# Minibinder swaps against a methylated-DNA–protein-cysteine methyltransferase

The target was a methylated-DNA–protein-cysteine methyltransferase from Gammaproteobacteria, or possibly one domain of it. Enzymes of this family repair DNA by moving an alkyl group from guanine onto one of their own cysteines.

Target sequence: MWFDQFDTPIGLLTIAGEPQALRHVLFPSNRHDIGDRSGWKRDGAPLRAAREQLLAYFEGERRQFDLPLDPVGTPFQRRVWTVLAEIPFGATWSYGDVARRLGEPKAVRAVGAANGRNPLPILLPCHRVIGADGSLTGFGGGLPIKQFLLAHEGVGTPQASLAF

Starting minibinder, 84 residues: SKIEKQIYRILEAVLELIKPLGEKFVKAVEEIMKFVKAGVSKKELRKKIKKVQEMLKESDDPEYKINRRMANHLLKRILKKLKQ

In silico complex, binder last:
Amino acid sequence: MWFDQFDTPIGLLTIAGEPQALRHVLFPSNRHDIGDRSGWKRDGAPLRAAREQLLAYFEGERRQFDLPLDPVGTPFQRRVWTVLAEIPFGATWSYGDVARRLGEPKAVRAVGAANGRNPLPILLPCHRVIGADGSLTGFGGGLPIKQFLLAHEGVGTPQASLAF
Amino acid sequence: SKIEKQIYRILEAVLELIKPLGEKFVKAVEEIMKFVKAGVSKKELRKKIKKVQEMLKESDDPEYKINRRMANHLLKRILKKLKQ
Repeated sequence: MWFDQFDTPIGLLTIAGEPQALRHVLFPSNRHDIGDRSGWKRDGAPLRAAREQLLAYFEGERRQFDLPLDPVGTPFQRRVWTVLAEIPFGATWSYGDVARRLGEPKAVRAVGAANGRNPLPILLPCHRVIGADGSLTGFGGGLPIKQFLLAHEGVGTPQASLAF
Repeated sequence: SKIEKQIYRILEAVLELIKPLGEKFVKAVEEIMKFVKAGVSKKELRKKIKKVQEMLKESDDPEYKINRRMANHLLKRILKKLKQ
């Protein structure tokens, strides 16, 4: 598996996978351990498209990604992550909205757990899912990064966003 | 306006990121938020925003380096919107 690392506004971002199958995007600090990385080899060439698109996203020049993704997980996790890809830049859905889109409206807690274990954050936009009350829980990169990504996309915090 | 609402939302995130840096940062960002609500000129808003960027640049606390980077990036996004 190839990996690359590069500076972003949220710190050193790591990407990993193969030219035809991106498998990981990793924040500088992650809430979930992804296991053993000992077989990973640093080479930016097979990951150039992913690096370029992520850098363009942070510069505000790109809102959508065109990359071959291969998120590894349970069938339920992969279904959740597929639904995340439907959430537009600058929009948010609740965990209940995702559960209903899956056809499993009672699975809200399980959706939250799957959202937090997303192996390809940003590219599969788990940061765009929020609590029905506006809470920013269930994101594997931590609250400051979730707040940053939402603000970068033009989304305010629900508690203060109606001040006008 | 729609642009003013977008700027205000970004400033809310900036406020949360800079709270650990101290009260002078909080007061400076809150002042900008008041100016946005009051409809103050783009020129005056840019001036206030650049002042906060200077304050962030002068701070060197290693514990909150990433907060400063994220806050500065969001402030640059606001400056870009104010040029439109």

The site combined a loop near the target's N-terminus (T8 to I10), the helical residue F58, a helical stretch from P144 to H152, and the loop that follows it. The binder faced this surface with helices 1 and 4.

None of these binders was made or assayed, and all structures and binding effects are predictions. A script chose the swaps, and each mutant was built on and compared with the parent sequence, meaning the best design up to that point.

## L74E

With L74E, recognition of the target was predicted to deteriorate sharply. Binder L74, in helix 4, had rested against target F148 and A151, and the mutant could not be placed reliably on the target. A carboxylate on this nonpolar patch would probably shed water without finding a partner. The swap was dropped.

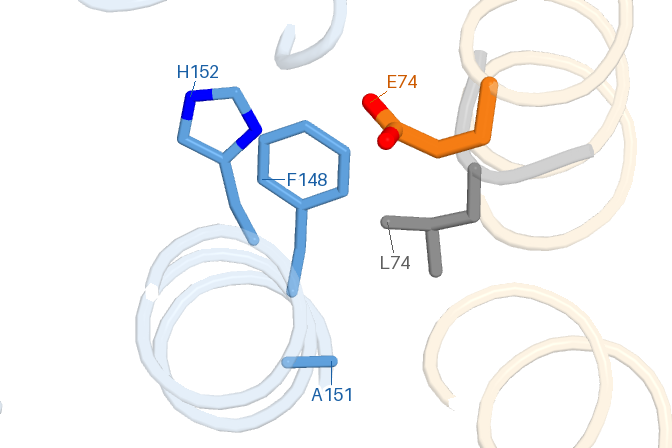
L74E near target F148, A151 and H152, with the old side chain in gray, the new one in orange and target residues in blue. The close-ups each come from a single predicted structure, whose polar contacts are dashed; the text follows the consensus of the predictions, so the two can differ.

## K37R

The computed binding call for K37R was essentially no change. In helix 2, the lysine had made no lasting contact, whereas arginine hydrogen-bonded to the backbone of target A163 and lay against F164. These are the target's last residues, and a chain end may be too mobile to offer much. K37 was kept.

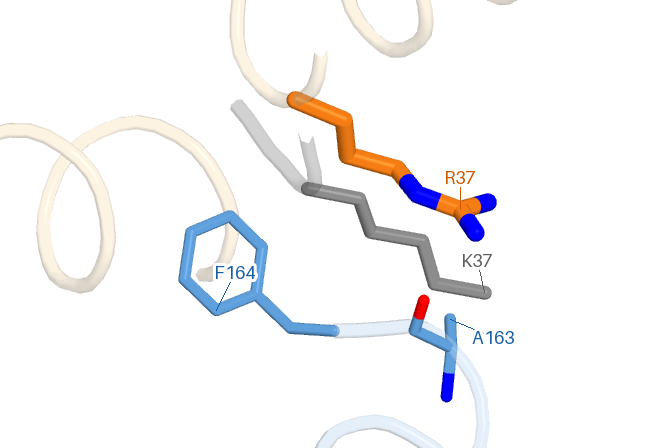
K37R beside target A163 and F164.

## V36L+I66K

Compared with the parent sequence, V36L+I66K was predicted to bind worse, and it had no dependable bound pose. Binder V36, in helix 2, had been out of regular contact, while I66 in helix 4 had leaned on target I10. A charge beside that isoleucine could be unfavorable, but the larger leucine might also have disturbed the binder's fold. Neither swap was kept.

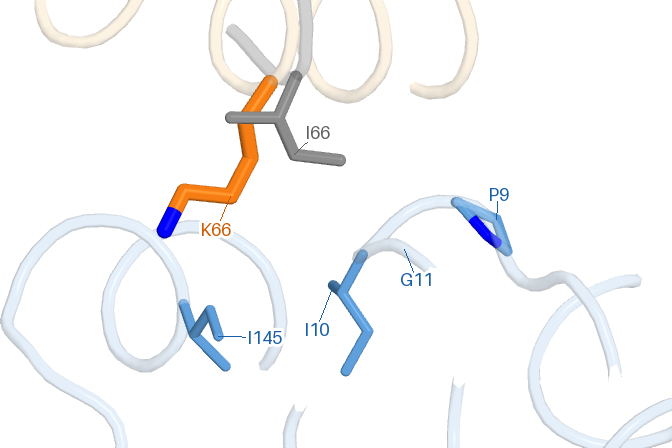
I66K with target P9, I10, G11 and I145.

## Y8F+R69K

When Y8F+R69K was made, predicted binding stayed about level. In helix 1, F8 reached target F164, which the tyrosine had not consistently done. In helix 4, K69 preserved the arginine's hydrogen bond to the backbone of target T8, formed a salt bridge with target D7 and touched P9. Binder I66 meanwhile lost contact with target I10, possibly offsetting the additions. The parent sequence stood.

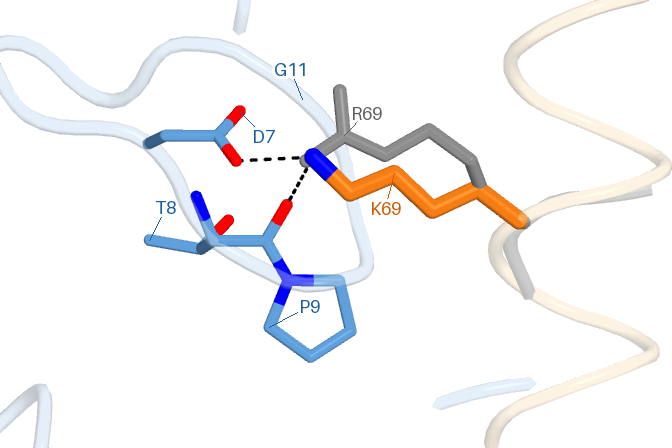
R69K alongside target D7, T8, P9 and G11.

## I66V

Introducing I66V was expected to leave binding intact. Valine, one methylene smaller, met target I10 just as isoleucine had, so the extra carbon seemed to contribute little. The swap was not carried forward.

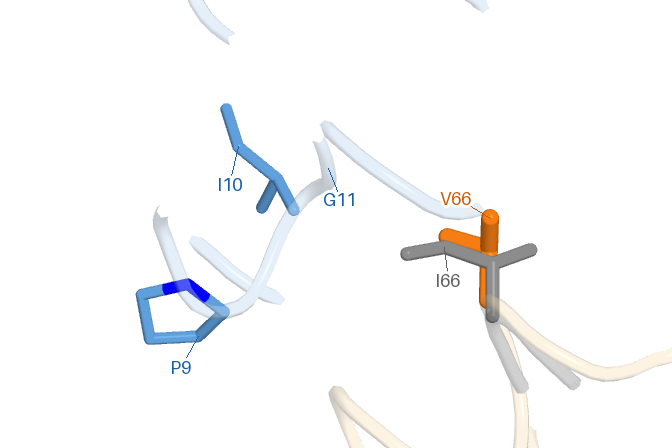
I66V next to target P9, I10 and G11.

## K5W+M70K

Under K5W+M70K, modelled recognition fell steeply, and no credible complex emerged. Binder K5, in helix 1, had lacked a regular partner, but M70 in helix 4 had nestled among target I10, P144 and F148. Putting a charge into that hydrophobic cluster was the likelier cause, although the tryptophan was never tried alone. Both swaps were discarded.

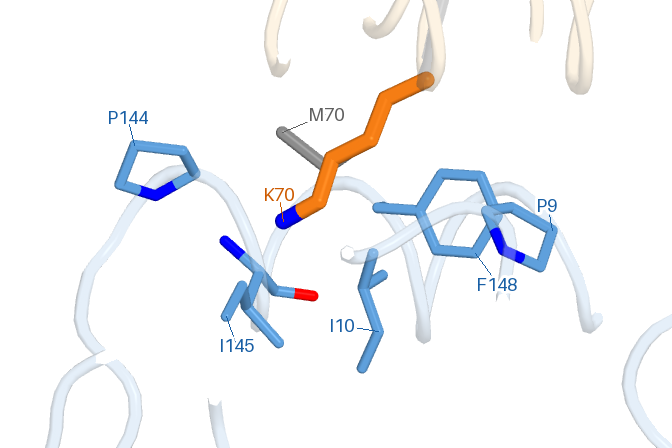
M70K, with the mutant overlaid on the earlier design's pose, among target P9, I10, P144, I145 and F148.

## Y8F

For Y8F alone, the prediction was no appreciable change. The phenylalanine only grazed target F164, where the tyrosine had had no stable contact. Together with the earlier double mutant, this suggested that the hydroxyl mattered little. Y8 stayed.

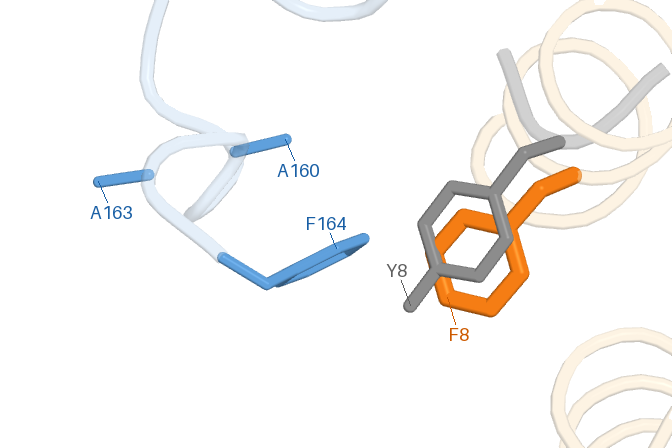
Y8F near target A160, A163 and F164.

## A13L+R69E

Against the parent sequence, A13L+R69E came out worse in the prediction, with its placement on the target left uncertain. Binder A13, in helix 1, had brushed target Q147 and A151, so leucine may have been too bulky there. Glutamate at 69 could not donate the arginine's hydrogen bond to the target T8 backbone, and it may have been repelled by target D7. Either swap could have been responsible, and both were dropped.

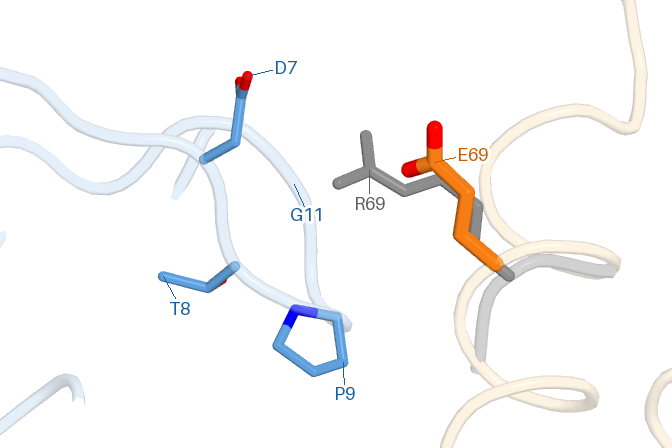
R69E with target D7, T8, P9 and G11.

## L17F

When L17F was made, predicted binding went up. In helix 1, leucine had reached only target P144, while phenylalanine spread over P144, Q147 and F148. The broad ring probably covered this face of the target helix more fully.

Helix 4 contacts shifted too. Binder H73 gained contact with target F58 and a hydrogen bond to H152, and binder L74 also reached H152. Binder I66 slipped from target I10, and M70 from P144. The mutant became the parent sequence.

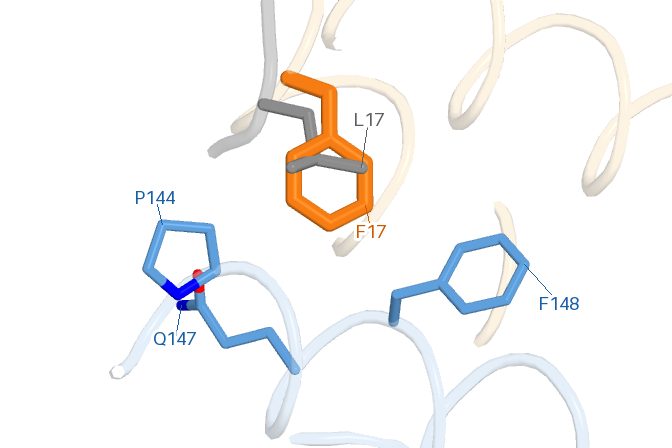
L17F against target P144, Q147 and F148.

## R9N+R77L

Introducing R9N+R77L was predicted to raise binding. In helix 1, R9 had simply lain against target G156, whereas N9 hydrogen-bonded to the backbone of G154 and touched both V155 and G156. A short amide is well suited to the exposed backbone of a glycine-rich loop. In helix 4, L77 stayed against target H152 but gave up the arginine's backbone hydrogen bond.

Binder H73 lost the contacts it had just gained, and binder K81 came close to the like-charged target R63. The benefit could not be assigned to either swap, and both were carried forward.

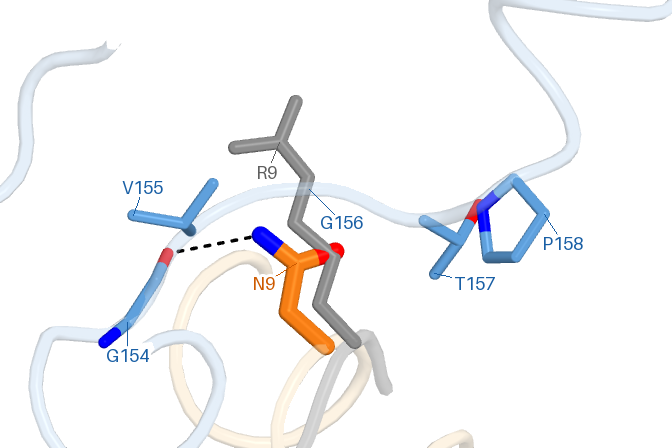
R9N by the target loop of G154, V155, G156, T157 and P158.

## I66Y+L77Y

With I66Y+L77Y, recognition was expected to deteriorate greatly. Binder I66 had been skimming target P9, I10 and G11, and Y66 settled against G11. Y77 kept the leucine's contact with target H152, hydrogen-bonded to its backbone and reached G60. Binder R69 also gained a salt bridge with target D7. These contacts did not explain the loss, though the bulky rings may have hindered the seating of helix 4. Neither swap was retained.

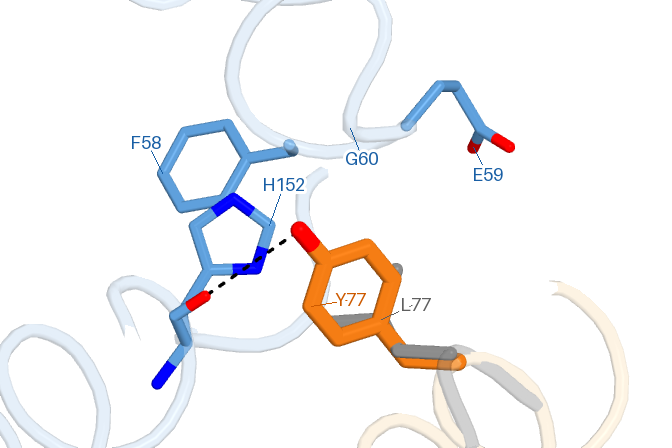
L77Y with target F58, E59, G60 and H152.

## I66Q

The computed call for I66Q was a gain. Where isoleucine had only skirted the loop, glutamine hydrogen-bonded to the backbone of target P9 and lay against I10. Its methylenes could supply nonpolar contact while its amide satisfied an exposed carbonyl, something neither isoleucine nor valine can do. This mutant became the parent sequence.

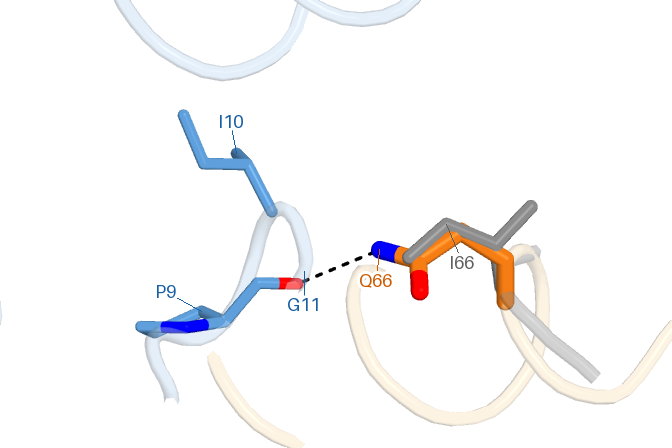
I66Q beside target P9, I10 and G11.

## E16P

Relative to the parent sequence, E16P was predicted to bind far worse. Both glutamate and proline made only glancing contact with target Q147. Proline lacks a backbone NH, however, and probably distorted helix 1 right beside binder F17. Binder N9 lost its contact with target V155, and R69 traded target P9 for a salt bridge with D7. The swap was dropped.

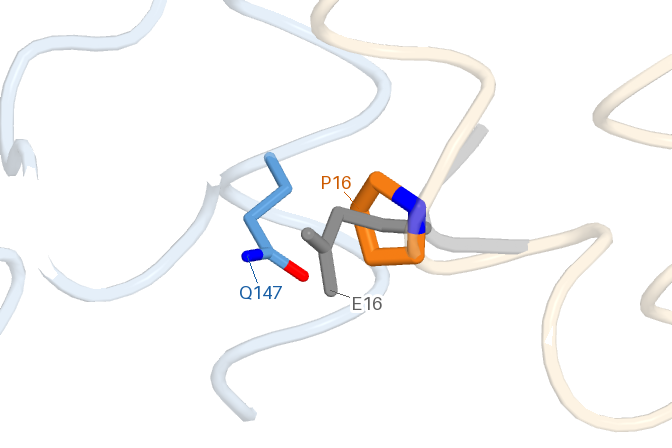
E16P near target Q147.

## K5Q+E12Q

When K5Q+E12Q was made in helix 1, modelled binding held roughly steady. Binder K5 had by now come to rest on target F164, and Q5 let go of it. E12 had touched target A160, while Q12 only brushed G156 and T157. These contacts with the target's tail appeared dispensable. The parent sequence was unchanged.

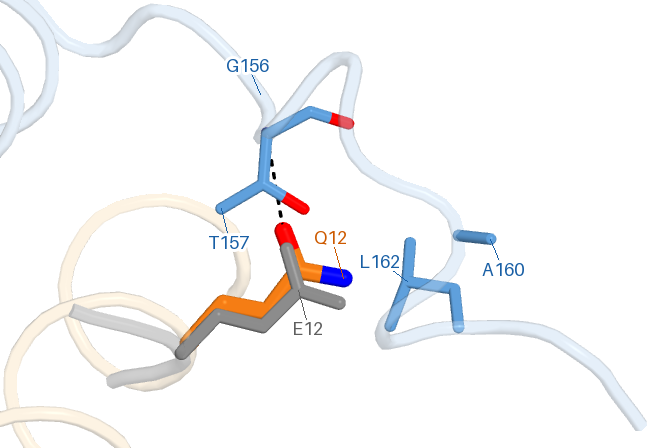
E12Q with target G156, T157, A160 and L162.

## E16D

Introducing E16D left predicted binding much as it was. Aspartate hydrogen-bonded to target Q147, which glutamate had scarcely reached, but an exposed hydrogen bond competes with water and may add little. This tolerance supported a backbone explanation for the proline result. E16 was kept.

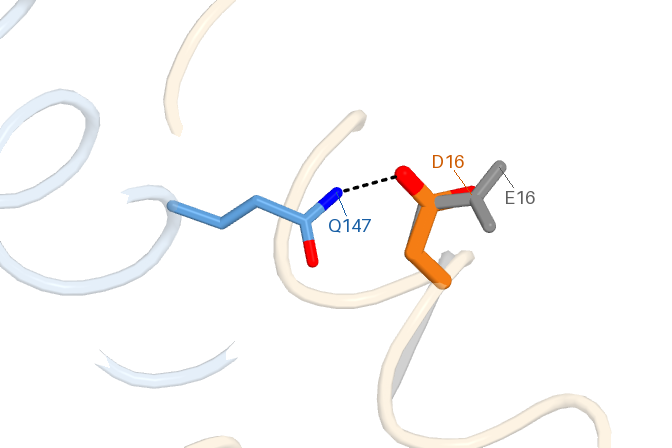
E16D next to target Q147.

## K5Q+R69K

With K5Q+R69K, recognition was predicted to continue about unaltered. Q5 again released target F164. K69 kept the arginine's contact with target P9 and added a salt bridge to D7 and a hydrogen bond to the T8 backbone. As in Y8F+R69K, the lysine's polar contacts came with no net benefit, and neither swap was adopted.

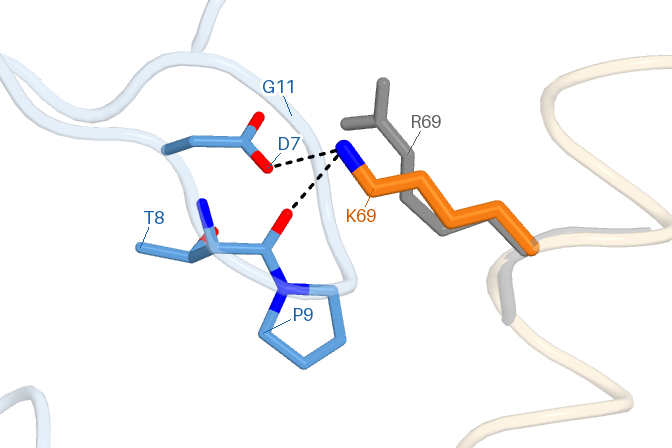
R69K by target D7, T8, P9 and G11.

## F17L+M70Q

The predicted call for F17L+M70Q was a loss. Binder F17 had covered target P144, Q147 and F148, but leucine held on to none of them. Q70 kept the methionine's contact with target F148 and added a hydrogen bond to the P9 backbone, while binder R69 moved from target P9 to a salt bridge with D7. Losing the ring fitted the earlier L17F result, although the more polar residue at 70 may have contributed. Both swaps were discarded.

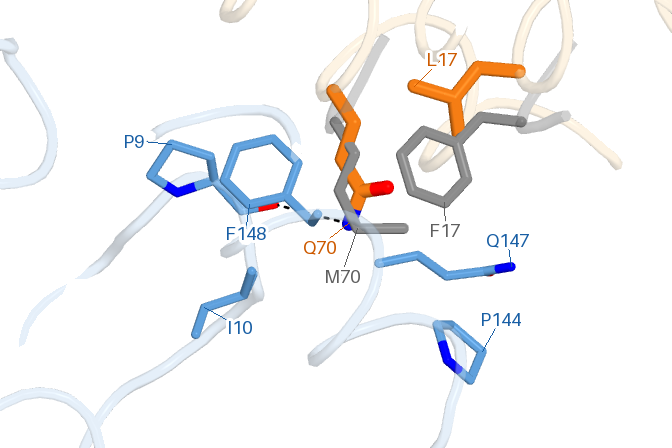
M70Q and F17L among target P9, I10, P144, Q147 and F148.

## The resulting design

The best design carried R9N+L17F+I66Q+R77L. It was predicted to bind far better than the starting minibinder, and its interface was modelled with confidence.

Final sequence: SKIEKQIYNILEAVLEFIKPLGEKFVKAVEEIMKFVKAGVSKKELRKKIKKVQEMLKESDDPEYKQNRRMANHLLKLILKKLKQ

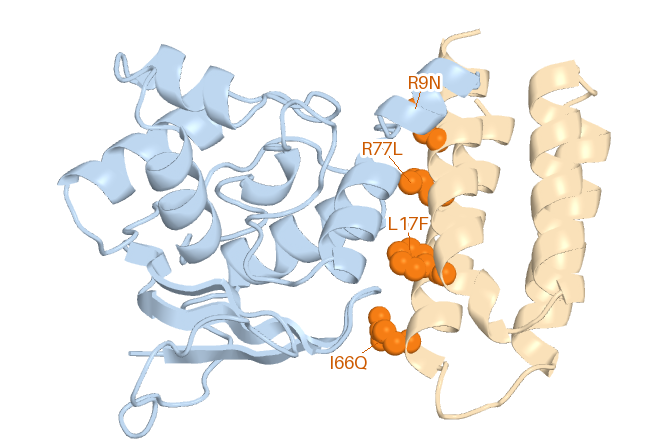
The whole final complex, with the target in pale blue, the binder in pale orange and the side chains that differ from the start as orange spheres.

## What the target wanted from a binder

The predictions favored nonpolar coverage around target F148, with an aromatic ring at binder position 17, methionine at 70 and leucine at 74. Binder H73 also lay against target F148 and P9 and hydrogen-bonded to the F58 backbone, and binder K80 formed a salt bridge with target E59, but neither position was varied.

Around that center, the predictions favored neutral amides that reach loop backbone. Q66 at target P9 helped on its own, while N9 at target G154 was tried only together with L77 at target H152. Arginine and lysine both served at binder position 69. Contacts with the target's tail from binder positions 5, 8, 12 and 37 made little difference, and a salt bridge to target D7 never accompanied a gain.

The clearest things to avoid were a negative charge at binder position 74 and proline within helix 1. Paired swaps also argued, less directly, against lysine at 66 or 70, glutamine at 70, glutamate at 69, leucine at 13 or 36, and tyrosines at 66 and 77.